Biochemist: The target is an HMA domain-containing protein from a Bacteroidota bacterium, possibly just one domain of it: MKNKIIIIALLFSGFTSAFTNKSFASVIGGKEKAVIQTSAMCGECQEKIEGAVKILDGIKSVDLNLDNKKLTVVFNPTLISLAQIKTAISAVGYDADEVKANGEAYNNLPKCCKKDGHE

The starting binder is a nanobody: QVQLQESGGGLVQAGGSLRLSCAASGIKLEDSFMAWYRQTPGKQRERIAIIGPGGLALYVDSVKGRFTISRDDAKNTMYLQMNSLIPEDTAVYYCNLIDFGGPGIGNFWGRGTQVTVSS

This is the structural model for those sequences.
Amino acid sequence: MKNKIIIIALLFSGFTSAFTNKSFASVIGGKEKAVIQTSAMCGECQEKIEGAVKILDGIKSVDLNLDNKKLTVVFNPTLISLAQIKTAISAVGYDADEVKANGEAYNNLPKCCKKDGHE
Amino acid sequence: QVQLQESGGGLVQAGGSLRLSCAASGIKLEDSFMAWYRQTPGKQRERIAIIGPGGLALYVDSVKGRFTISRDDAKNTMYLQMNSLIPEDTAVYYCNLIDFGGPGIGNFWGRGTQVTVSS
């Protein structure tokens, strides 16, 4: 009887309120940290990605590691969402996890920021 | 030569509306973030709204729900619709453009337009 029904009946009555409140309170009350896989290739890529994210309201810190192309971002989730951060990276021509680079922005990047001119 | 020209400022009664425009020349908006700043005498200039390529828009709390930033890339123009104006909105409003296309990052400013909200 350690089945799904017991978990659903007991945990969901308590956690239905907690699910809404915990998610909302955790998001409101704190800083959130995320790691985003980018398509950065060079120091200018780092400058553009960090610049585009840093200018957004609610960003506390950004740090792109060029060795693995991962951007670590600390942000206030009541001011900005992870999806909005990824959109900003895409908007300046770089991939951000599953969010693909905006094609026009990518095309307008310097040659050194492109993979051998391939799209 | 990059130029940003604000228009649409003026005197308005409290509760009224104004629409500011920022026309850009010498640069295309489509790869740029654009923002509205405002400054009252004796205070630091503050950013009140920012819009990215693709339409990501963020606002400070004091204007949220009252002001709407938008862009028309075909007309190379950004807008600020200001509704439910209060005397505290009295300021010089500045257009800002941050260009991520091509080499480096460009940062350009307009001359500003005065908005005066009478009580």

Where do they meet?

Structural biologist: Mostly on target helices, where A52, I55, L56, A88, A91 and V92 form a nonpolar patch. Numbering each chain sequentially, without an antibody scheme, binder F33 in CDR1, F100 in CDR3 and several CDR2 residues cover that patch. The CDR3 backbone hydrogen-bonds to target E44, K48 and N108, and framework R47 forms a salt bridge with target D57. All structures and outcomes here are computed, with no binding measurements behind them.

Biochemist: What happens with the binder mutations D31R, F100E and G104W?

Structural biologist: Predicted affinity falls steeply, and the starting design remains the running best. The mutant has no reliable pose, so its contacts are unknown. Originally, binder D31 hydrogen-bonds to target N108, F100 lies on the nonpolar patch, and the G104 backbone bonds to target E44 and K48. Burying a carboxylate or crowding that backbone could each be costly.

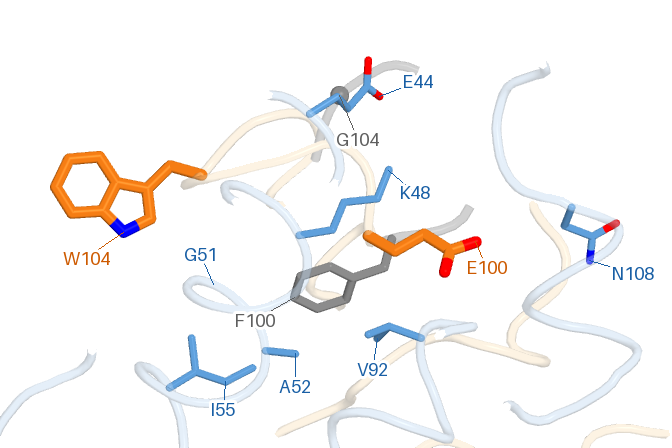
Binder F100E and G104W, laid onto the earlier pose near target E44, K48 and V92, with old side chains gray, new ones orange and target residues blue. Dashes in these pictures mark polar contacts in a single prediction; the text counts only contacts that most of the models share.

Biochemist: How about G101Y, G102K and P103Y in CDR3?

Structural biologist: That is computed to be strongly unfavorable. Binder G101 and P103 only graze the target, but the G102 backbone hydrogen-bonds to target K48 and N108. The mutant cannot be placed with confidence; perhaps the larger residues disfavor the loop shape those bonds need.

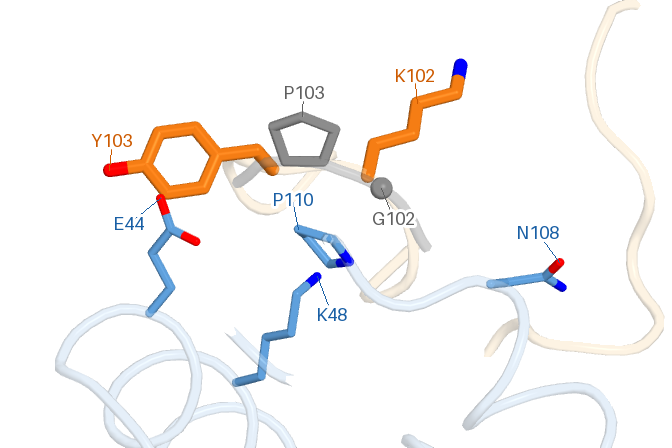
Binder G102K and P103Y with target E44, K48, N108 and P110.

Biochemist: And F33W, L56I, L58W and G102E?

Structural biologist: They are expected to reduce affinity greatly. In the running best, binder F33 touches target I55, A88 and V92, while binder L56 and L58 meet target Q84 and L56, respectively. No dependable pose emerges, so crowding by the tryptophans and strain in CDR3 are only possibilities.

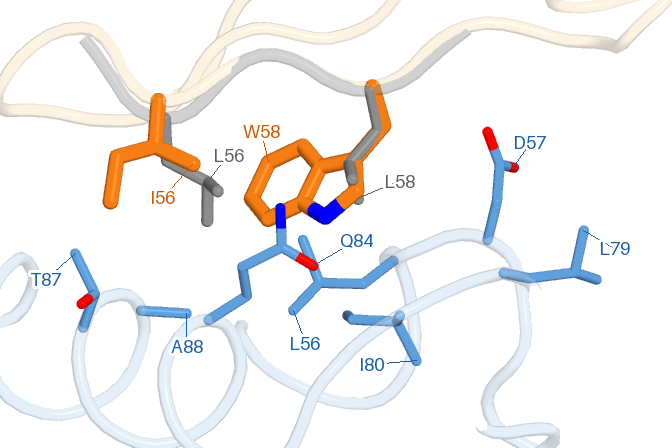
Binder L58W and L56I, laid onto the earlier pose near target L56, I80 and Q84.

Biochemist: What do E30R, I98V and P103H do?

Structural biologist: Predicted affinity rises, and this mutant becomes the running best. Binder E30 sits near the like charge of target E104, whereas arginine forms a salt bridge with it. Binder H103 replaces proline's glancing contacts with a hydrogen bond to target E44 and packing against P110. Binder V98 still touches target I55. The new polar pairings plausibly outweigh binder F33 losing target V92 and binder F100 losing target I55, though no mutation can be credited alone.

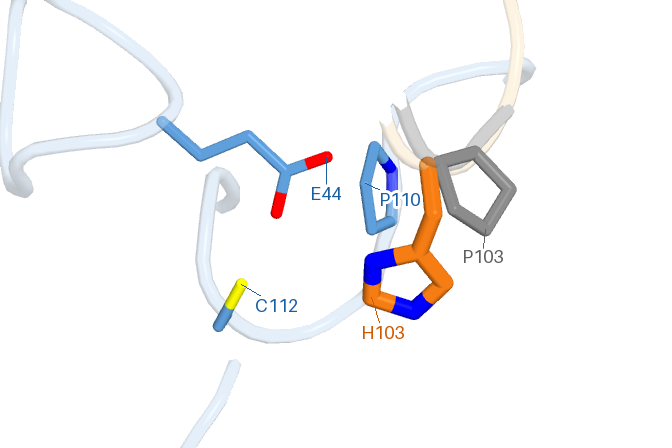
Binder P103H with target E44, P110 and C112.

Biochemist: From there, what about D31T, L58I, Y59F and G104P?

Structural biologist: Predicted affinity drops far below the running best. The pose shifts: binder T31 meets target A105 instead of N108, binder I58 trades target D57 for I80, and binder F59 has no stable partner. Proline lacks an amide hydrogen and restricts the backbone, which may explain why binder position 104 loses its bonds to target E44 and K48.

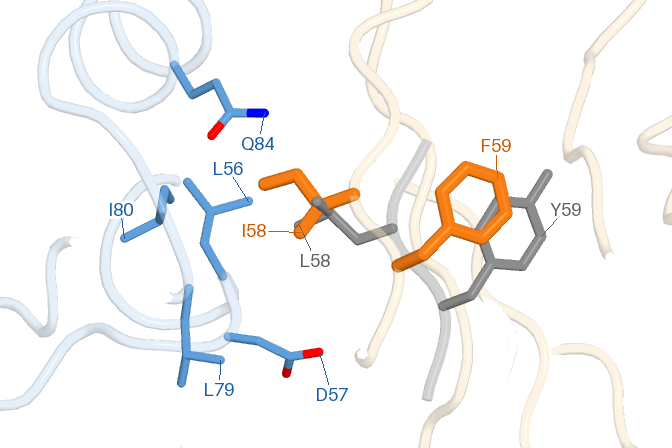
Binder L58I and Y59F with target L56, D57 and I80.

Biochemist: How do P53L, Y59I and I105D fare?

Structural biologist: They are computed to be highly unfavorable. Beforehand, binder P53 rests on target A91, binder Y59 brushes target D57, and binder I105 lies against target K48. Aspartate might pair with that lysine but cannot offer the same nonpolar packing. With no credible pose, the cause stays open.

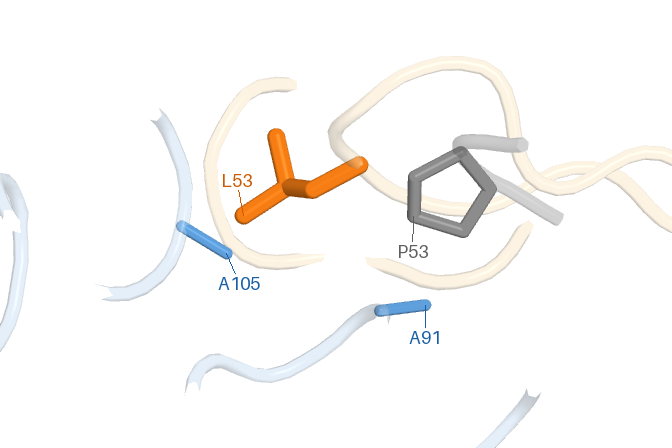
Binder P53L with target A91 and A105.

Biochemist: What about D31L, G52L, L58F and N107E?

Structural biologist: These are expected to enhance affinity, and all carry forward into the running best. Binder L31 gives up aspartate's hydrogen bond but packs against target E104, A105 and N108. In CDR2, L52 reaches target L56 and A88, where glycine makes no lasting contact, and binder F58 spans target L56, I80 and Q84. Binder position 107 has no steady contact either way. Broader nonpolar coverage is the likely shared benefit.

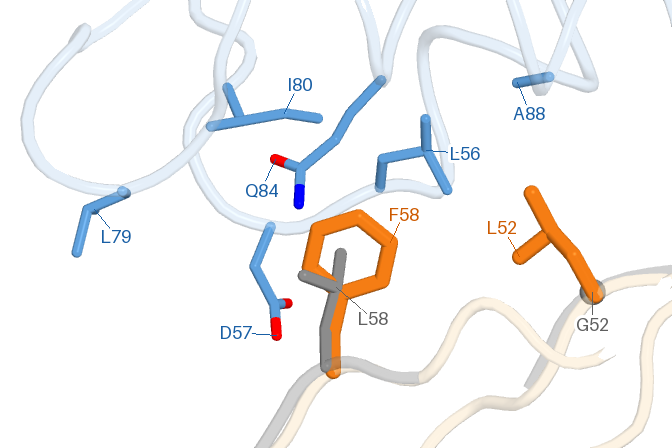
Binder L58F and G52L with target L56, I80, Q84 and A88.

Biochemist: Suppose that design takes F33L, L52T and G102L.

Structural biologist: Predicted affinity falls sharply. The mutant's placement is uncertain, but smaller side chains may weaken the packing of binder F33 on target A52, I55 and V92, and of binder L52 on target L56 and A88. Leucine could also distort CDR3.

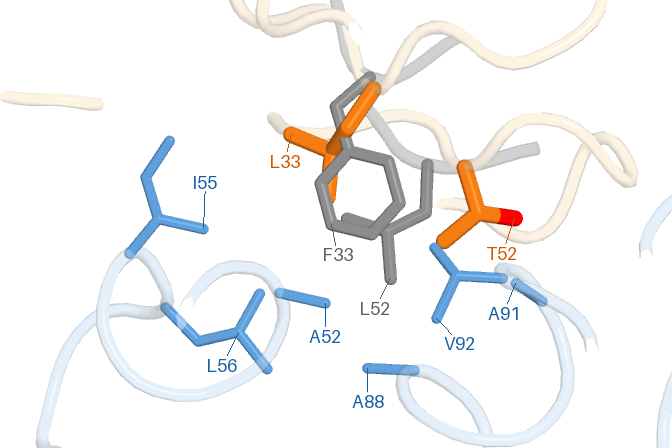
Binder F33L and L52T with target I55, L56, A88 and V92.

Biochemist: And F33M, L52R, L56T and F58Y?

Structural biologist: A large loss of affinity is predicted. Binder M33 keeps only target I55, while binder R52 merely skims the surface and T56 disengages. Binder Y58 meets target D57 instead of L56, I80 and Q84. Coverage of the nonpolar patch thins, and a charged arginine probably suits it poorly.

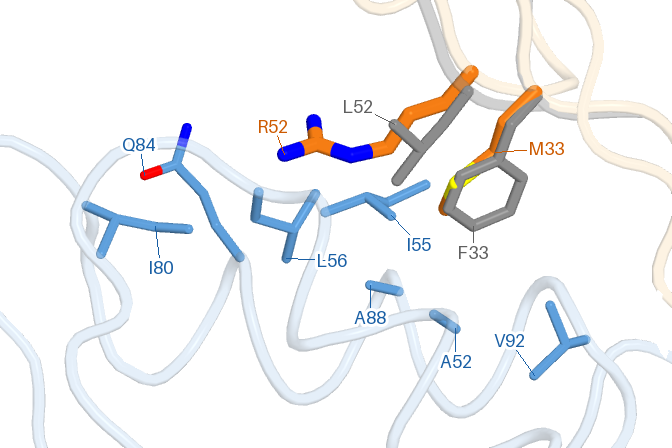
Binder F33M and L52R with target I55, L56, Q84 and A88.

Biochemist: What comes of R30K, H103P and G106Q?

Structural biologist: Predicted affinity is about unchanged, so the running best stays. Binder K30 preserves the salt bridge to target E104, suggesting either positive residue serves. Binder Q106, like glycine, finds no steady partner. Restoring binder P103 removes histidine's hydrogen bond to target E44, and binder G102 loses its bond to target N108, so neither bond appears essential here.

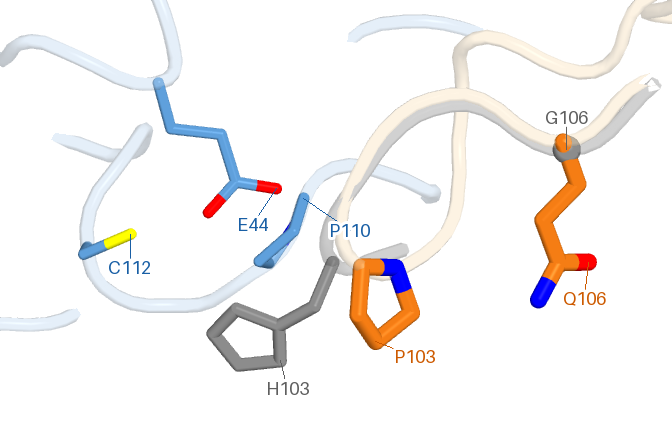
Binder H103P and G106Q with target E44, P110 and C112.

Biochemist: What if R30K comes with F33L and L52M?

Structural biologist: That combination is computed to be very unfavorable. Binder K30 keeps its salt bridge, and M52 retains target L56 and A88. Binder L33, however, loses target A52 and V92, holding only I55. The missing aromatic ring is the likeliest cause, although the flexible methionine may contribute.

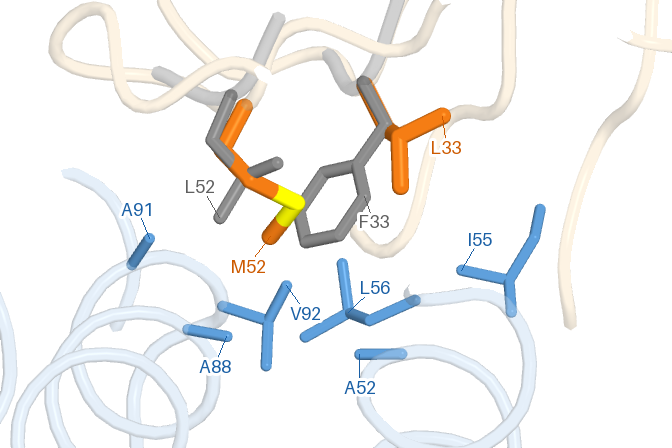
Binder F33L and L52M with target A52, I55, L56 and V92.

Biochemist: How about I50A, L52K and G101V?

Structural biologist: Predicted affinity falls a long way. Shortening binder I50 removes its contact with target I55, and binder K52 keeps target L56 but loses A88. Binder V101 gains packing on target N108, apparently too little to offset the thinner CDR2 contact.

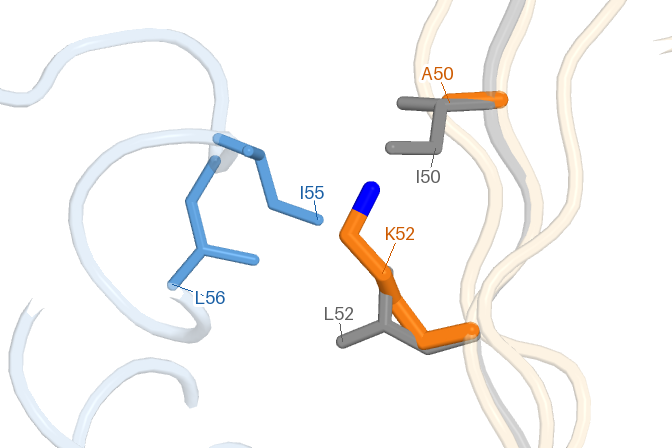
Binder L52K and I50A with target I55 and L56, the old binder laid onto the new pose.

Biochemist: What is the effect of L31N, L56A, F100P and G102R?

Structural biologist: They are expected to reduce affinity substantially. Binder N31 hydrogen-bonds to target N108 but packs less widely, and binder A56 scarcely reaches target T87. Binder P100 loses target K48 and V92, while binder R102 makes neither of glycine's backbone bonds. The pose shifts, and a new salt bridge from binder D99 to target K48 does not seem to compensate.

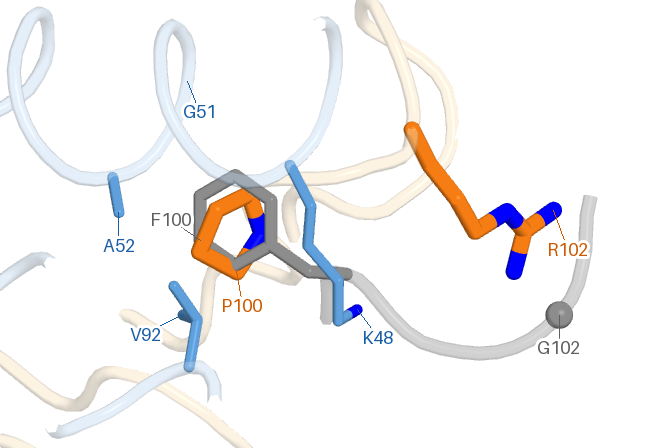
Binder F100P and G102R with target K48, G51, A52 and V92, the old binder laid onto the new pose.

Biochemist: And P53R, L56N, F100T and G102L?

Structural biologist: The computed effect is strongly unfavorable. Polar side chains replace binder residues that pack against target A91, Q84, T87 and V92, among others, and CDR3 loses a hydrogen-bonding glycine. Either could matter, but there is no trustworthy pose to show which.

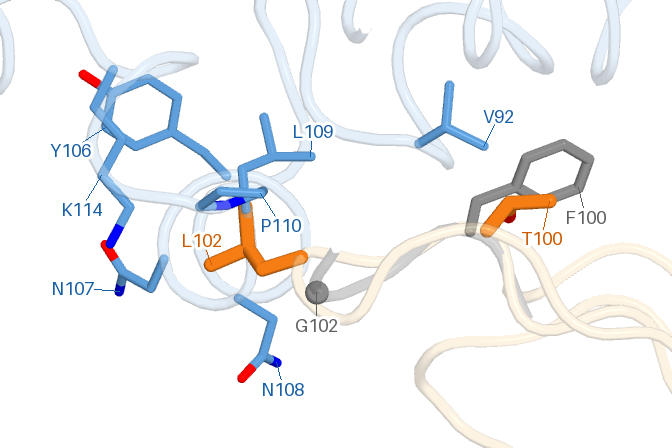
Binder F100T and G102L, laid onto the earlier pose near target V92, N108 and P110.

Biochemist: What do F33Y, Y59N and F100V give?

Structural biologist: Much lower predicted affinity. Binder Y33 keeps the ring's contacts and adds a hydrogen bond to the backbone of target A52, while binder N59 loses only a faint touch on target D57. Binder V100 keeps its backbone bond but no longer packs against target K48, G51 or A52. That loss is a plausible cause, though burying tyrosine's hydroxyl may also cost something.

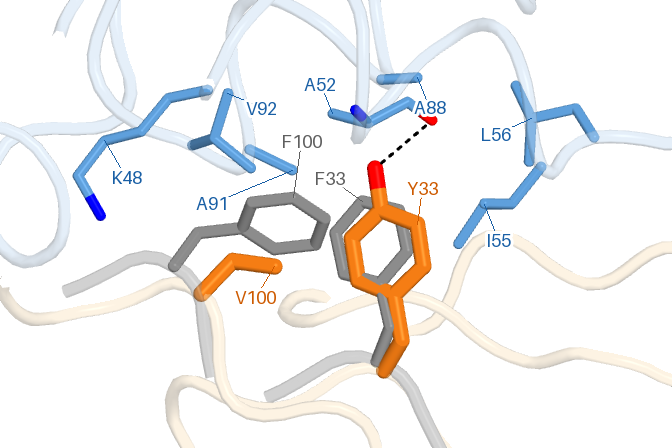
Binder F33Y and F100V with target K48, A52, I55 and V92.

Biochemist: How does the mutant with L56Y, G102S, H103R and G104Y compare?

Structural biologist: Its predicted affinity falls markedly. Binder R103 forms a salt bridge with target E44, but binder Y104 loses the backbone bonds to target E44 and K48. Binder S102 loses its bond to target N108, and binder Y56 leaves target Q84. The glycines may allow a close approach that a charge pair cannot replace.

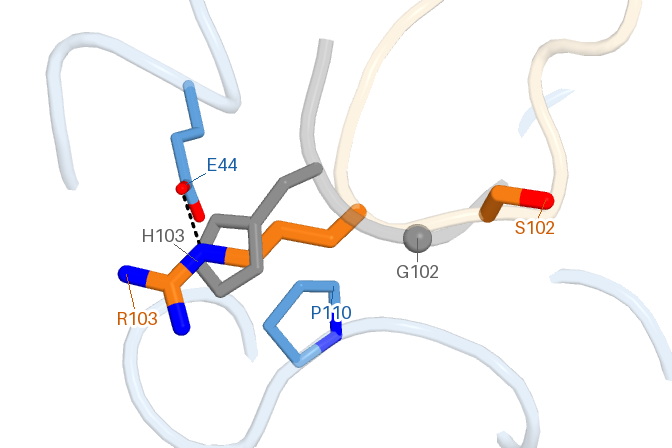
Binder H103R and G102S with target E44 and P110, the old binder laid onto the new pose.

Biochemist: What about F33D, L52V and G102I?

Structural biologist: They are computed to be heavily unfavorable. Aspartate puts a charge where binder F33 meets nonpolar target A52, I55 and V92. Valine shortens binder L52's reach, and isoleucine restricts the CDR3 backbone. These are only possible causes, since the mutant has no convincing pose.

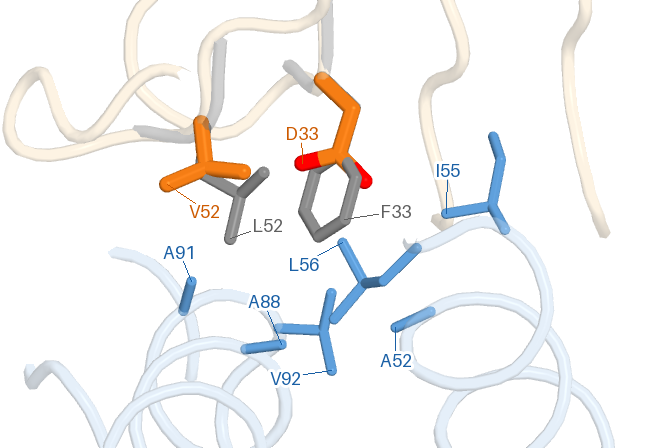
Binder F33D and L52V, laid onto the earlier pose near target A52, I55, A88 and V92.

Biochemist: Which design is best overall?

Structural biologist: The one carrying E30R, D31L, G52L, L58F, I98V, P103H and N107E. It is computed to be far more favorable than the start, with a confidently modelled interface.

Its sequence is: QVQLQESGGGLVQAGGSLRLSCAASGIKLRLSFMAWYRQTPGKQRERIAIILPGGLAFYVDSVKGRFTISRDDAKNTMYLQMNSLIPEDTAVYYCNLVDFGGHGIGEFWGRGTQVTVSS

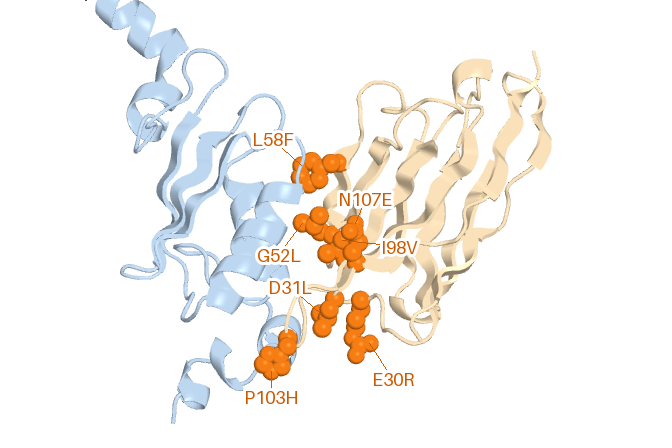
The whole final complex, with the target pale blue, the binder pale orange and side chains that differ from the start as orange spheres.

Biochemist: So what does this target want from a binder?

Structural biologist: The predictions favor broad coverage of its nonpolar patch. On the binder, that means phenylalanines at 33 and 100, supported by I50, L52, P53, L56, F58 and V98. Around that core, they favor arginine or lysine at binder position 30 facing target E104, with binder L31 packing alongside. Binder R47 pairs with target D57, though no mutant tests it. In CDR3, they favor glycines at 102 and 104, whose backbones bond to target E44, K48 and N108, while binder position 103 accommodates histidine or proline.

The predictions disfavor shrinking either central phenylalanine, putting charge on the nonpolar patch, and replacing those glycines with larger or more rigid residues. Because every mutant combines several mutations, each preference is an inference from the overall pattern.